The target is the translesion error-prone DNA polymerase V autoproteolytic subunit from Hyphomicrobiales.

Target sequence: MQVLNVTIGLPTPIPILARSVRAGFPSPADNFIEDEIDLQRLLIANRPATFLVRVAGDSMLLAKLYDGDIAVVDRSLKPRNGDVVVVDVDGERSFKVWRRQGPRVTLHFANPRFPEFQLSPDAVIEVWGVVSGSVNPRRRSE

Starting nanobody, numbered sequentially along the chain: QVQLQESGGGLVQAGGSLRLSCAASGNTDIIWAMGWYRQAPGKEREFVAAITRAGDTDYADSVKGRFTISRDNAKNTVYLQMNSLKPEDTAVYYCASIGLGYWGQGTQVTVSS

Folding the sequences together gives this model.
């Protein structure tokens, strides 16, 4: 699992259009700028605890983590039910959905085509961090 | 604790339609996705359809274009609209919380020729 460090650059506000663009039917064509957004501030709340992790495979499709995506992982967060986590199970690191019921923790794939993830009774589970966002890079301009 | 209760199964002629419902109760705040699986006699349980709380859907290839999954968040209920039913759709249909291990008891769907 590839882990990348985060570096903080200068604030880089980028304009956001005032109206949403529909994914299906055409939207009214207007370019009115409502405000600006700095993606660093949007995606990173606790920079010293934040790492980038590349997603491999399709086990987390329903959590909108696709193969080749970059997950933003915050190691200062404690997991809550339904969080996507980076977790070590007996030293093997992966993405899972985290759930706790009383003292019992269970881990799940976010893909119904995967079998139920099995934990041995004596498995060592260590949550490495909580996914707080992701980036799906597309074609870049040249 | 989460309980899932299916309803809407029954007997239908080939080419007909049925709508299954799955009502979730209990601590439903932790359910981020729900779906349907089915099991025909002598076969392994197979995925049919899933929907997330946000409305994203996934379907097995064998049911695409014929089945539609939908969700009423206010009622904590998921629906499976099954159109153009075929005899090979005959199975016990199970509602499930995707990724959390909660299952309903199943409802029988029988499609006669």
């Amino acid at each position: 699992m590839q882990v990348l460090n985060v570096t903080i650059g200068l604030p880089t506000p980028i304009p956001i259009l005032a109206r949403s663009v529909r994914a299906g039917f055409p939207s009214p064509a207007d370019n009115f700028i409502e405000d600006e957004i700095d993606l660093q501030r949007l995606l990173i709340a606790n920079r010293p605890a934040t790492f980038l992790v590349r997603v491999a495979g399709d086990s987390m499709l329903l959590a909108k983590l696709y193969d080749g995506d970059i997950a933003v992982v915050d190691r200062s967060l404690k997991p809550r039910n339904g969080d996507v986590v980076v977790v070590d199970v007996d030293g093997e690191r992966s993405f899972k959905v985290w759930r706790r019921q009383g003292p019992r923790v269970t881990l799940h794939f976010a893909n119904p085509r995967f079998p139920e993830f099995q934990l041995s009774p004596d498995a060592v589970i260590e949550v490495w961090g909580v996914v707080s966002g992701s980036v799906n890079p597309r074609r870049r301009s040249e | 604790q989460v309980q899932l209760q299916e309803s809407g199964g029954g007997l239908v002629q080939a080419g007909g339609s049925l709508r299954l419902s799955c009502a979730a109760s209990g601590n439903t705040d932790i359910i981020w996705a729900m779906g349907w699986y089915r099991q025909a006699p002598g076969k392994e349980r197979e995925f049919v359809a899933a929907i997330t709380r946000a409305g994203d859907t996934d379907y097995a290839d064998s049911v695409k274009g014929r089945f539609t999954i939908s969700r009423d968040n206010a009622k904590n209920t998921v629906y499976l609209q099954m159109n153009s039913l075929k005899p090979e759709d005959t199975a016990v249909y199970y509602c499930a919380s995707i990724g959390l291990g909660y299952w309903g008891q199943g409802t029988q769907v029988t499609v006669s020729s």

Nothing here is measured experimentally: all structures and effects on binding are computational predictions.

## Candidate 1: positions 58 and 59

The substitutions are Asp58→Ser and Tyr59→Leu in the binder's CDR2, and the predicted verdict is destabilizing for binding. A negative charge and an aromatic ring go together. Neither the candidate nor its parent, the starting design, has a reliable pose, so contacts cannot explain the result.

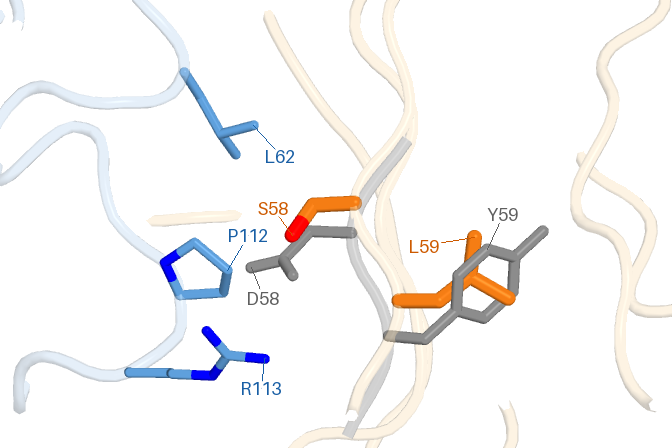
Asp58→Ser and Tyr59→Leu with target Leu62, Pro112 and Arg113; close-ups show old side chains in gray, new ones in orange and target residues in blue. In every panel, a dashed line is a polar contact in that particular model; a bond that most other predictions lack is treated as absent in the text.

## Candidate 2: positions 32 and 99

Trp32→Phe in CDR1 with Gly99→Leu in CDR3 gives what is predicted to be a poorer binder than the parent. One substitution shrinks an aromatic surface, and the other adds bulk at a flexible glycine. With no dependable pose, neither can be singled out.

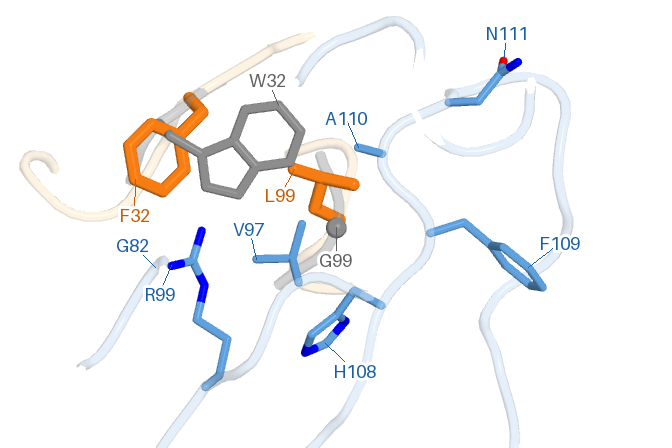
Trp32→Phe and Gly99→Leu with target residues including Val97, Arg99, His108 and Ala110.

## Candidate 3: position 98

Predicted binding by the Ile98→Leu variant trails that of the parent. These isomers differ only in where they branch, so this CDR3 position may be sensitive to shape. The pose remains unresolved.

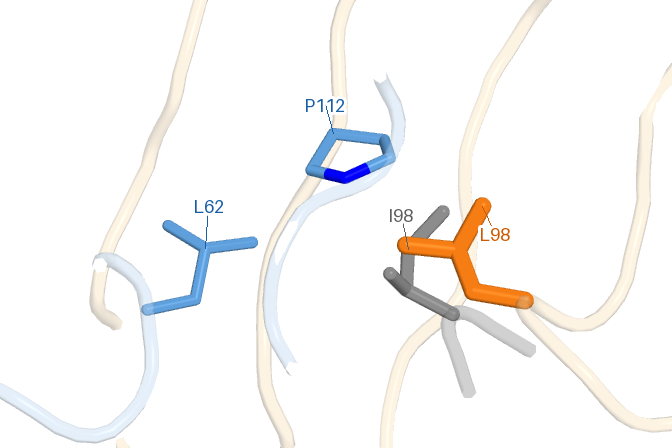
Ile98→Leu with target Leu62 and Pro112.

## Candidate 4: positions 99 and 100

Here the change is Gly99→Leu with Leu100→Thr, and it is computed to destabilize binding. CDR3 gains a hydrophobic side chain at one position and becomes more polar at the next. No trustworthy contacts show which matters.

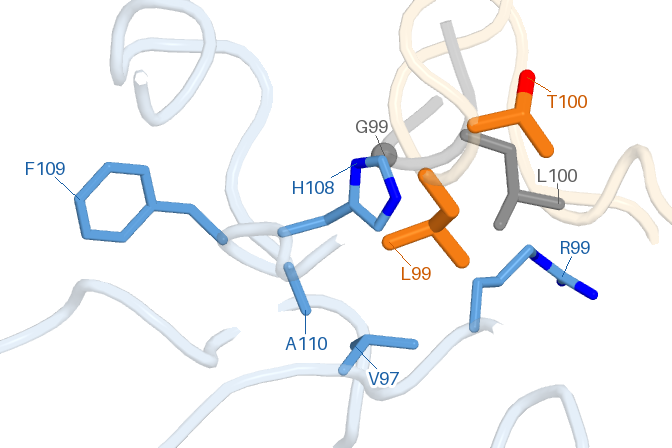
Gly99→Leu and Leu100→Thr with target residues including Val97, Arg99 and His108.

## Candidate 5: positions 99 and 101

With Gly99→Thr and Gly101→Pro, the nanobody is expected to bind less well than the parent. Replacing both glycines restricts the CDR3 backbone, which may exclude a useful loop shape, but the pose is too uncertain to confirm this.

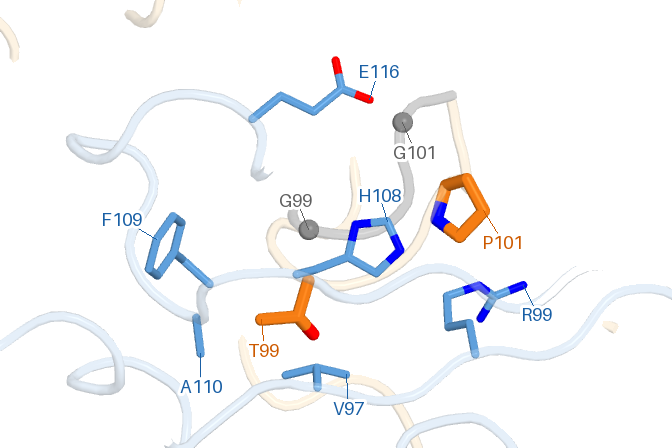
Gly99→Thr and Gly101→Pro with target residues including Arg99, His108 and Glu116.

## Candidate 6: position 58

The Asp58→Gly variant falls behind the parent in predicted binding. This lone substitution suggests that the aspartate contributes something, through its charge or the shape of CDR2, although neither model places it reliably.

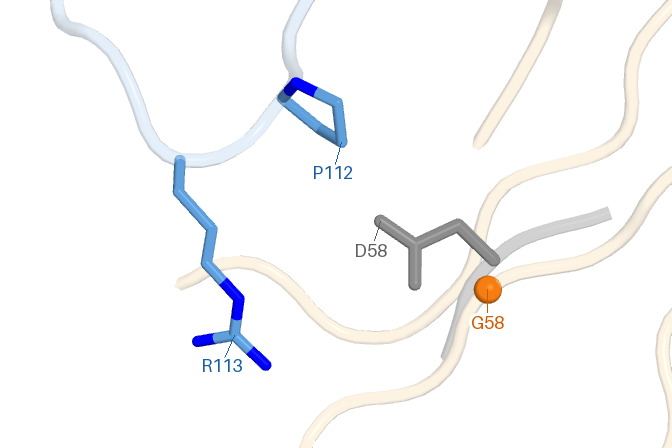
Asp58→Gly with target Pro112 and Arg113.

## Candidate 7: positions 99 and 100

The pair Gly99→Gln and Leu100→Trp is predicted to be destabilizing for binding. Both enlarge CDR3, and again no credible pose emerges. Leucine, threonine and glutamine at 99 have all accompanied losses, though always alongside a second substitution.

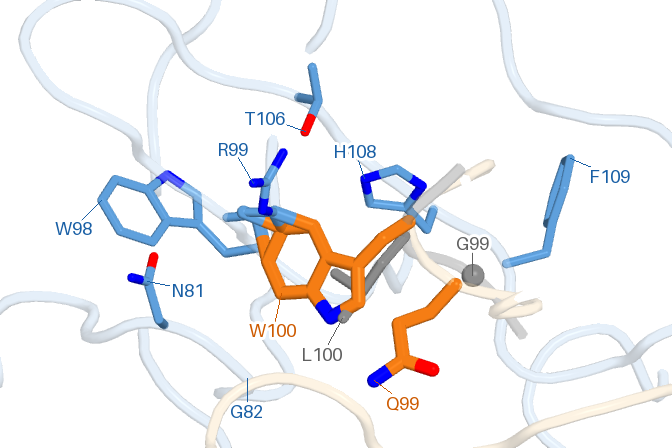
Gly99→Gln and Leu100→Trp with target residues including Trp98, Arg99, Thr106 and His108.

## Candidate 8: positions 58 and 100

Asp58→Ala with Leu100→Asp likely makes a poorer binder than the parent, according to the prediction. A negative charge leaves CDR2, and another replaces a hydrophobic side chain in CDR3. Without a settled pose, either could be responsible.

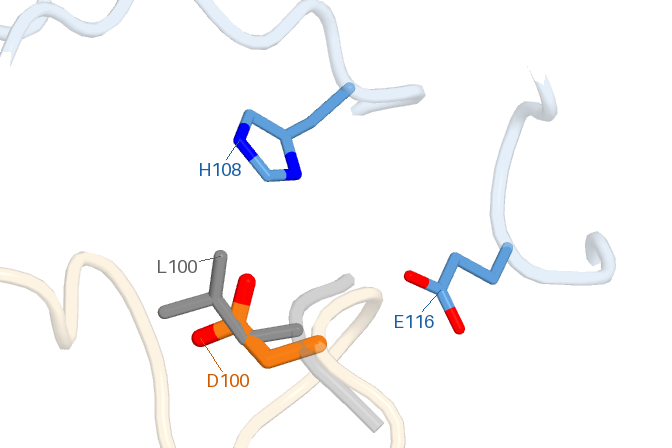
Leu100→Asp with target His108 and Glu116, the old binder laid onto the new pose.

## Candidate 9: positions 33 and 58

Modelled binding by the variant carrying Ala33→Val and Asp58→Arg trails the parent's. CDR1 gains bulk while CDR2 has a charge reversed. Contacts remain uncertain, but every candidate that removes Asp58 has lost ground.

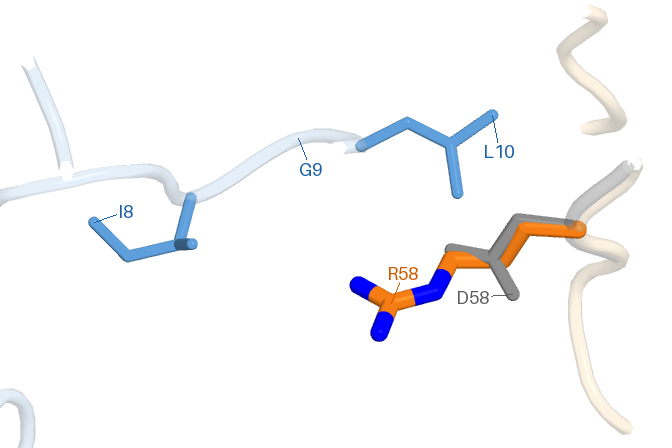
Asp58→Arg with target Ile8, Gly9 and Leu10, the old binder laid onto the new pose.

## Candidate 10: position 100

The substitution is Leu100→Phe, and the computed verdict is roughly neutral for binding. Phenylalanine keeps this CDR3 position hydrophobic, which may be why it is tolerated. It brings no reliable pose, and the parent is retained.

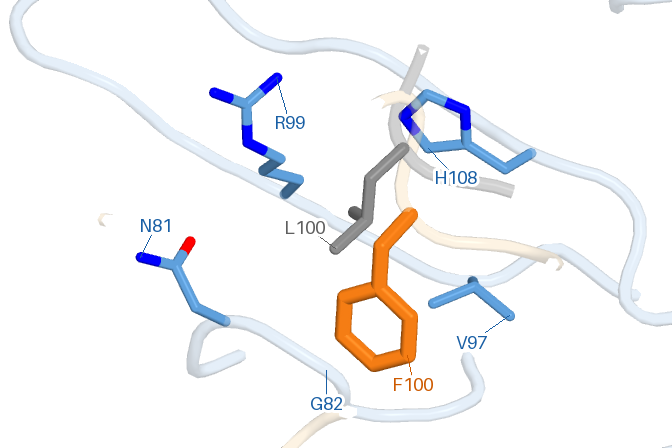
Leu100→Phe with target residues including Val97, Arg99 and His108.

## Candidate 11: position 30

Ile30→Lys yields a predicted poorer binder than the parent. A branched hydrophobic side chain in CDR1 becomes long and positively charged. Neither version has dependable contacts to account for the loss.

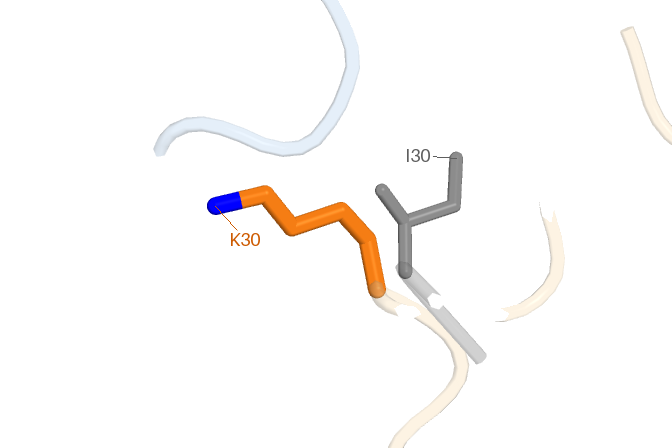
Ile30→Lys, with the old binder laid onto the new pose and no target residue close enough to draw.

## Candidate 12: position 52

Predicted binding by the Thr52→Val variant resembles that of the parent. Valine has nearly threonine's shape, with a methyl replacing the hydroxyl, so that hydroxyl seems dispensable here in CDR2. The pose is still uncertain, and the starting design remains the parent.

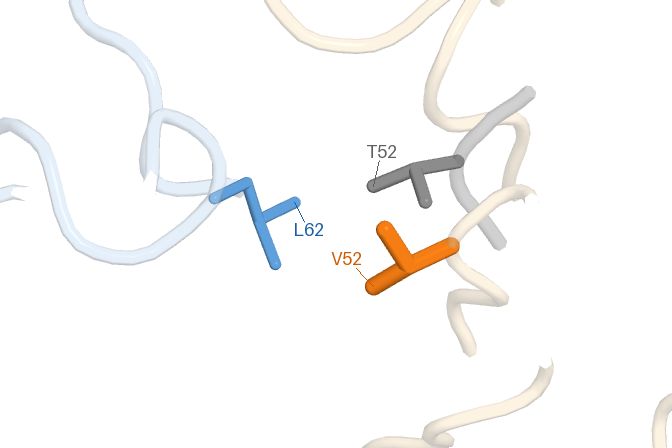
Thr52→Val with target Leu62.

## Candidate 13: positions 56 and 101

The substitutions Asp56→Asn and Gly101→Tyr are predicted to stabilize binding. Where the parent has no reliable pose, this candidate has definable contacts. In CDR2, Asn56 hydrogen-bonds to the backbone of target Leu62 and rests against target Lys64. In CDR3, Tyr101 lies against target Glu116.

Asparagine's amide can donate a hydrogen bond to a backbone carbonyl, which a charged aspartate cannot, and tyrosine offers a broad packing surface that glycine lacks. Either or both may explain the gain. The pair is carried forward in the new parent.

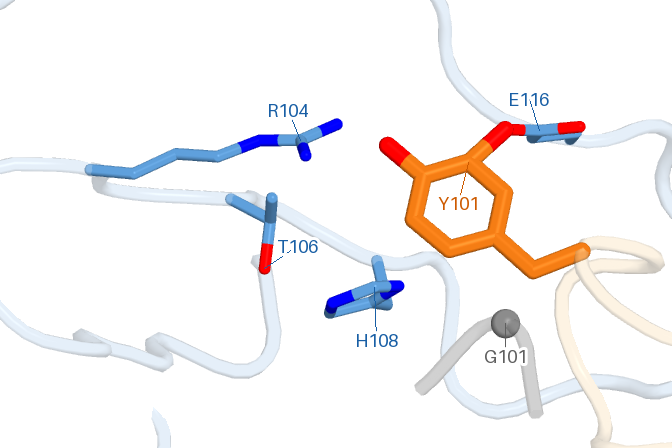
Gly101→Tyr with target Arg104, Thr106, His108 and Glu116.

## Candidate 14: positions 28 and 57

Thr28→Ile with Thr57→Ile gives what is expected to be a better binder than the parent. Both keep a branched side chain while making it larger and more hydrophobic. Yet position 28 in CDR1 makes no lasting target contact before or after, and position 57 in CDR2 only grazes target Leu62 in both designs. The contacts do not explain the gain, and both substitutions pass into the new parent.

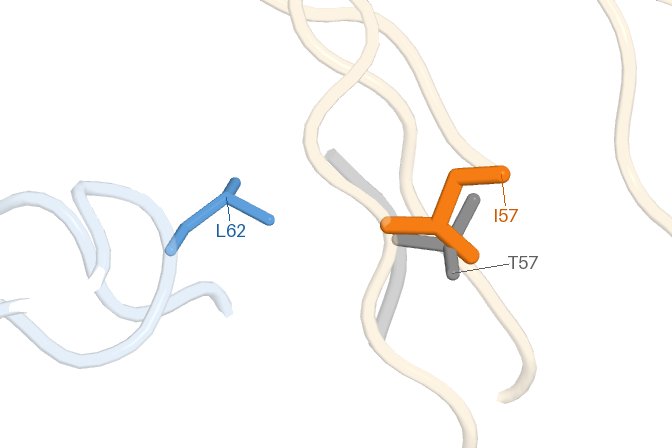
Thr57→Ile with target Leu62.

## Candidate 15: positions 32 and 57

Predicted binding by the variant with Trp32→Val and Ile57→Gln falls far below the parent's, and the pose is no longer reliable. In the parent, Trp32 lies against target Leu62, Val97, Arg99, His108 and Ala110, whereas Ile57 merely brushes target Leu62.

Valine cannot cover the surface of an indole ring, so lost packing at 32 is the likelier cause. That fits the earlier loss with the smaller phenylalanine, though neither candidate isolates this position.

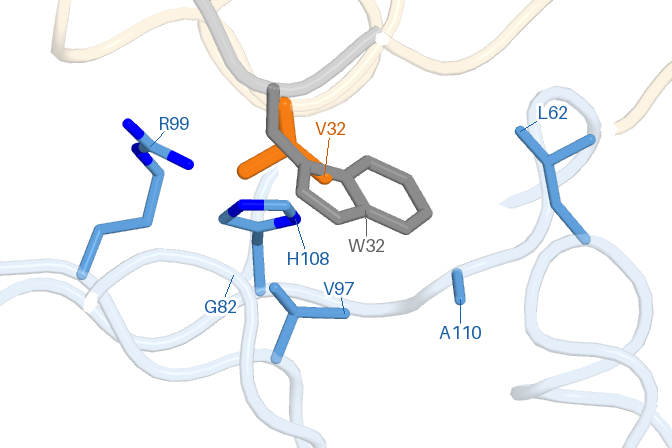
Trp32→Val with target residues including Leu62, Val97, Arg99, His108 and Ala110, the variant laid onto the earlier design's pose.

## Candidate 16: position 56

The change is Asn56→Tyr, and the predicted verdict is strongly destabilizing. The parent's Asn56 hydrogen-bonds to the backbone of target Leu62 and fits against target Leu62 and Lys64; with tyrosine, no dependable pose remains. The ring probably needs too much room and holds its hydroxyl too far out to make the same bond.

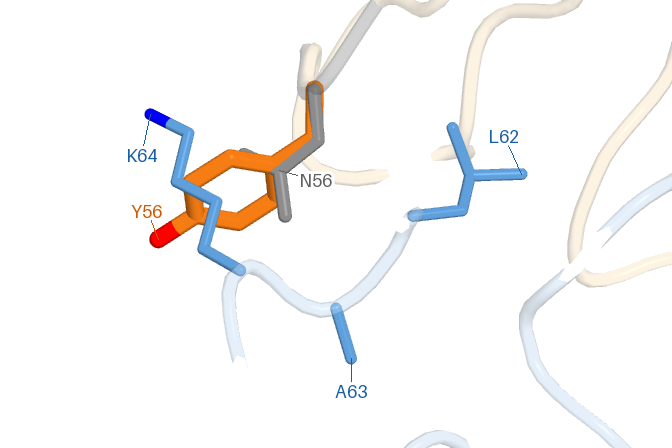
Asn56→Tyr with target Leu62, Ala63 and Lys64, the variant laid onto the earlier design's pose.

## Candidate 17: position 52

Thr52→Lys is predicted to make a far poorer binder than the parent. Thr52 sits against target Leu62, while the lysine variant has no settled pose. Since valine is tolerated in the starting design, the position seems to need a compact side chain. A long, charged one is a poor partner for the target's leucine.

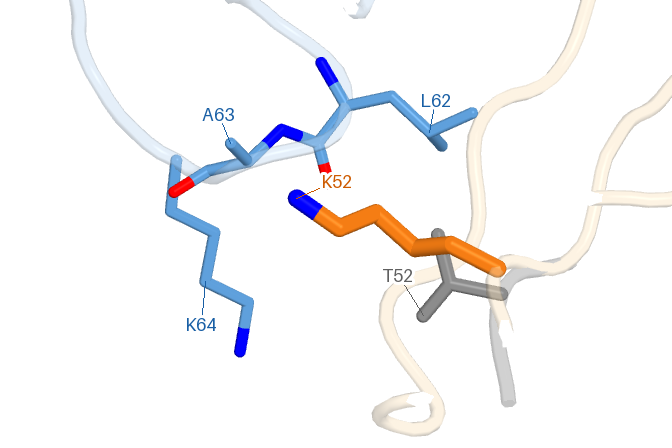
Thr52→Lys with target Leu62, Ala63 and Lys64, the variant laid onto the earlier design's pose.

## Candidate 18: position 100

Predicted binding by the Leu100→Ile variant surpasses that of the parent, and the substitution is kept. Leu100 contacts target Thr106, whereas Ile100 lies against target His108 and Glu116. Elsewhere, the binder's Tyr101 gains a backbone hydrogen bond to target Glu116, and Ile30 picks up a contact with target Arg99 as Trp32 loses its own.

Branching closer to the backbone may reseat CDR3 while preserving its hydrophobic character. Shape seems to matter as well as hydrophobicity, since phenylalanine brings no gain in the starting design.

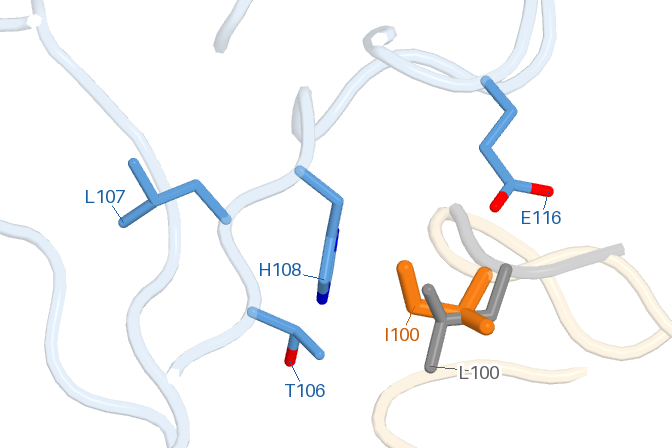
Leu100→Ile with target Thr106, Leu107, His108 and Glu116.

## What the target wants from a binder

Candidate 18 is the best design overall, with a confidently modelled interface and far better predicted binding than the start. It carries Thr28→Ile, Asp56→Asn, Thr57→Ile, Leu100→Ile and Gly101→Tyr.

Final sequence: QVQLQESGGGLVQAGGSLRLSCAASGNIDIIWAMGWYRQAPGKEREFVAAITRAGNIDYADSVKGRFTISRDNAKNTVYLQMNSLKPEDTAVYYCASIGIYYWGQGTQVTVSS

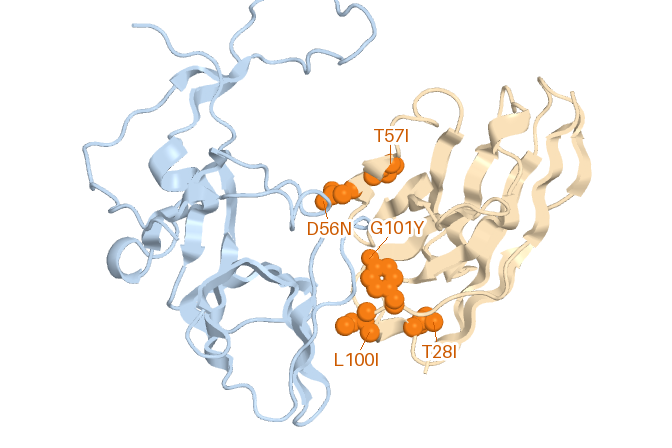
The final complex, with the target pale blue, the binder pale orange and side chains that differ from the start as orange spheres.

In CDR1, the predictions favor a large aromatic at 32, where tryptophan covers target Leu62, Ala63, Val97, His108 and Ala110. They prefer isoleucine to lysine at 30, plausibly because it lies against positively charged target Arg99. The binder's Asn27 hydrogen-bonds to target Gln101, and Asp29 makes a backbone hydrogen bond with target Arg99.

In CDR2, they favor a compact residue at 52 against target Leu62 and a small hydrogen-bond donor at 56 for that leucine's backbone. Asp58 forms a salt bridge with target Arg113, which may explain the losses that accompany its removal. Tyr59 makes a backbone hydrogen bond with the same arginine.

Target Pro112 is surrounded by the binder's Ala50, Ile98 and framework residues Tyr37 and Phe47, with Tyr37 also hydrogen-bonding to its backbone. In CDR3, the predictions favor isoleucine over leucine at both 98 and 100. Tyr101, introduced together with Asn56, packs against target Glu116 and hydrogen-bonds to the backbone of target Phe114.

The clearest things to avoid in the binder, by these predictions, are lysine at 30 or 52, tyrosine at 56 and loss of the acid at 58. Shrinking Trp32, replacing Gly99 and making position 100 polar also look unfavorable, though that evidence comes only from paired substitutions.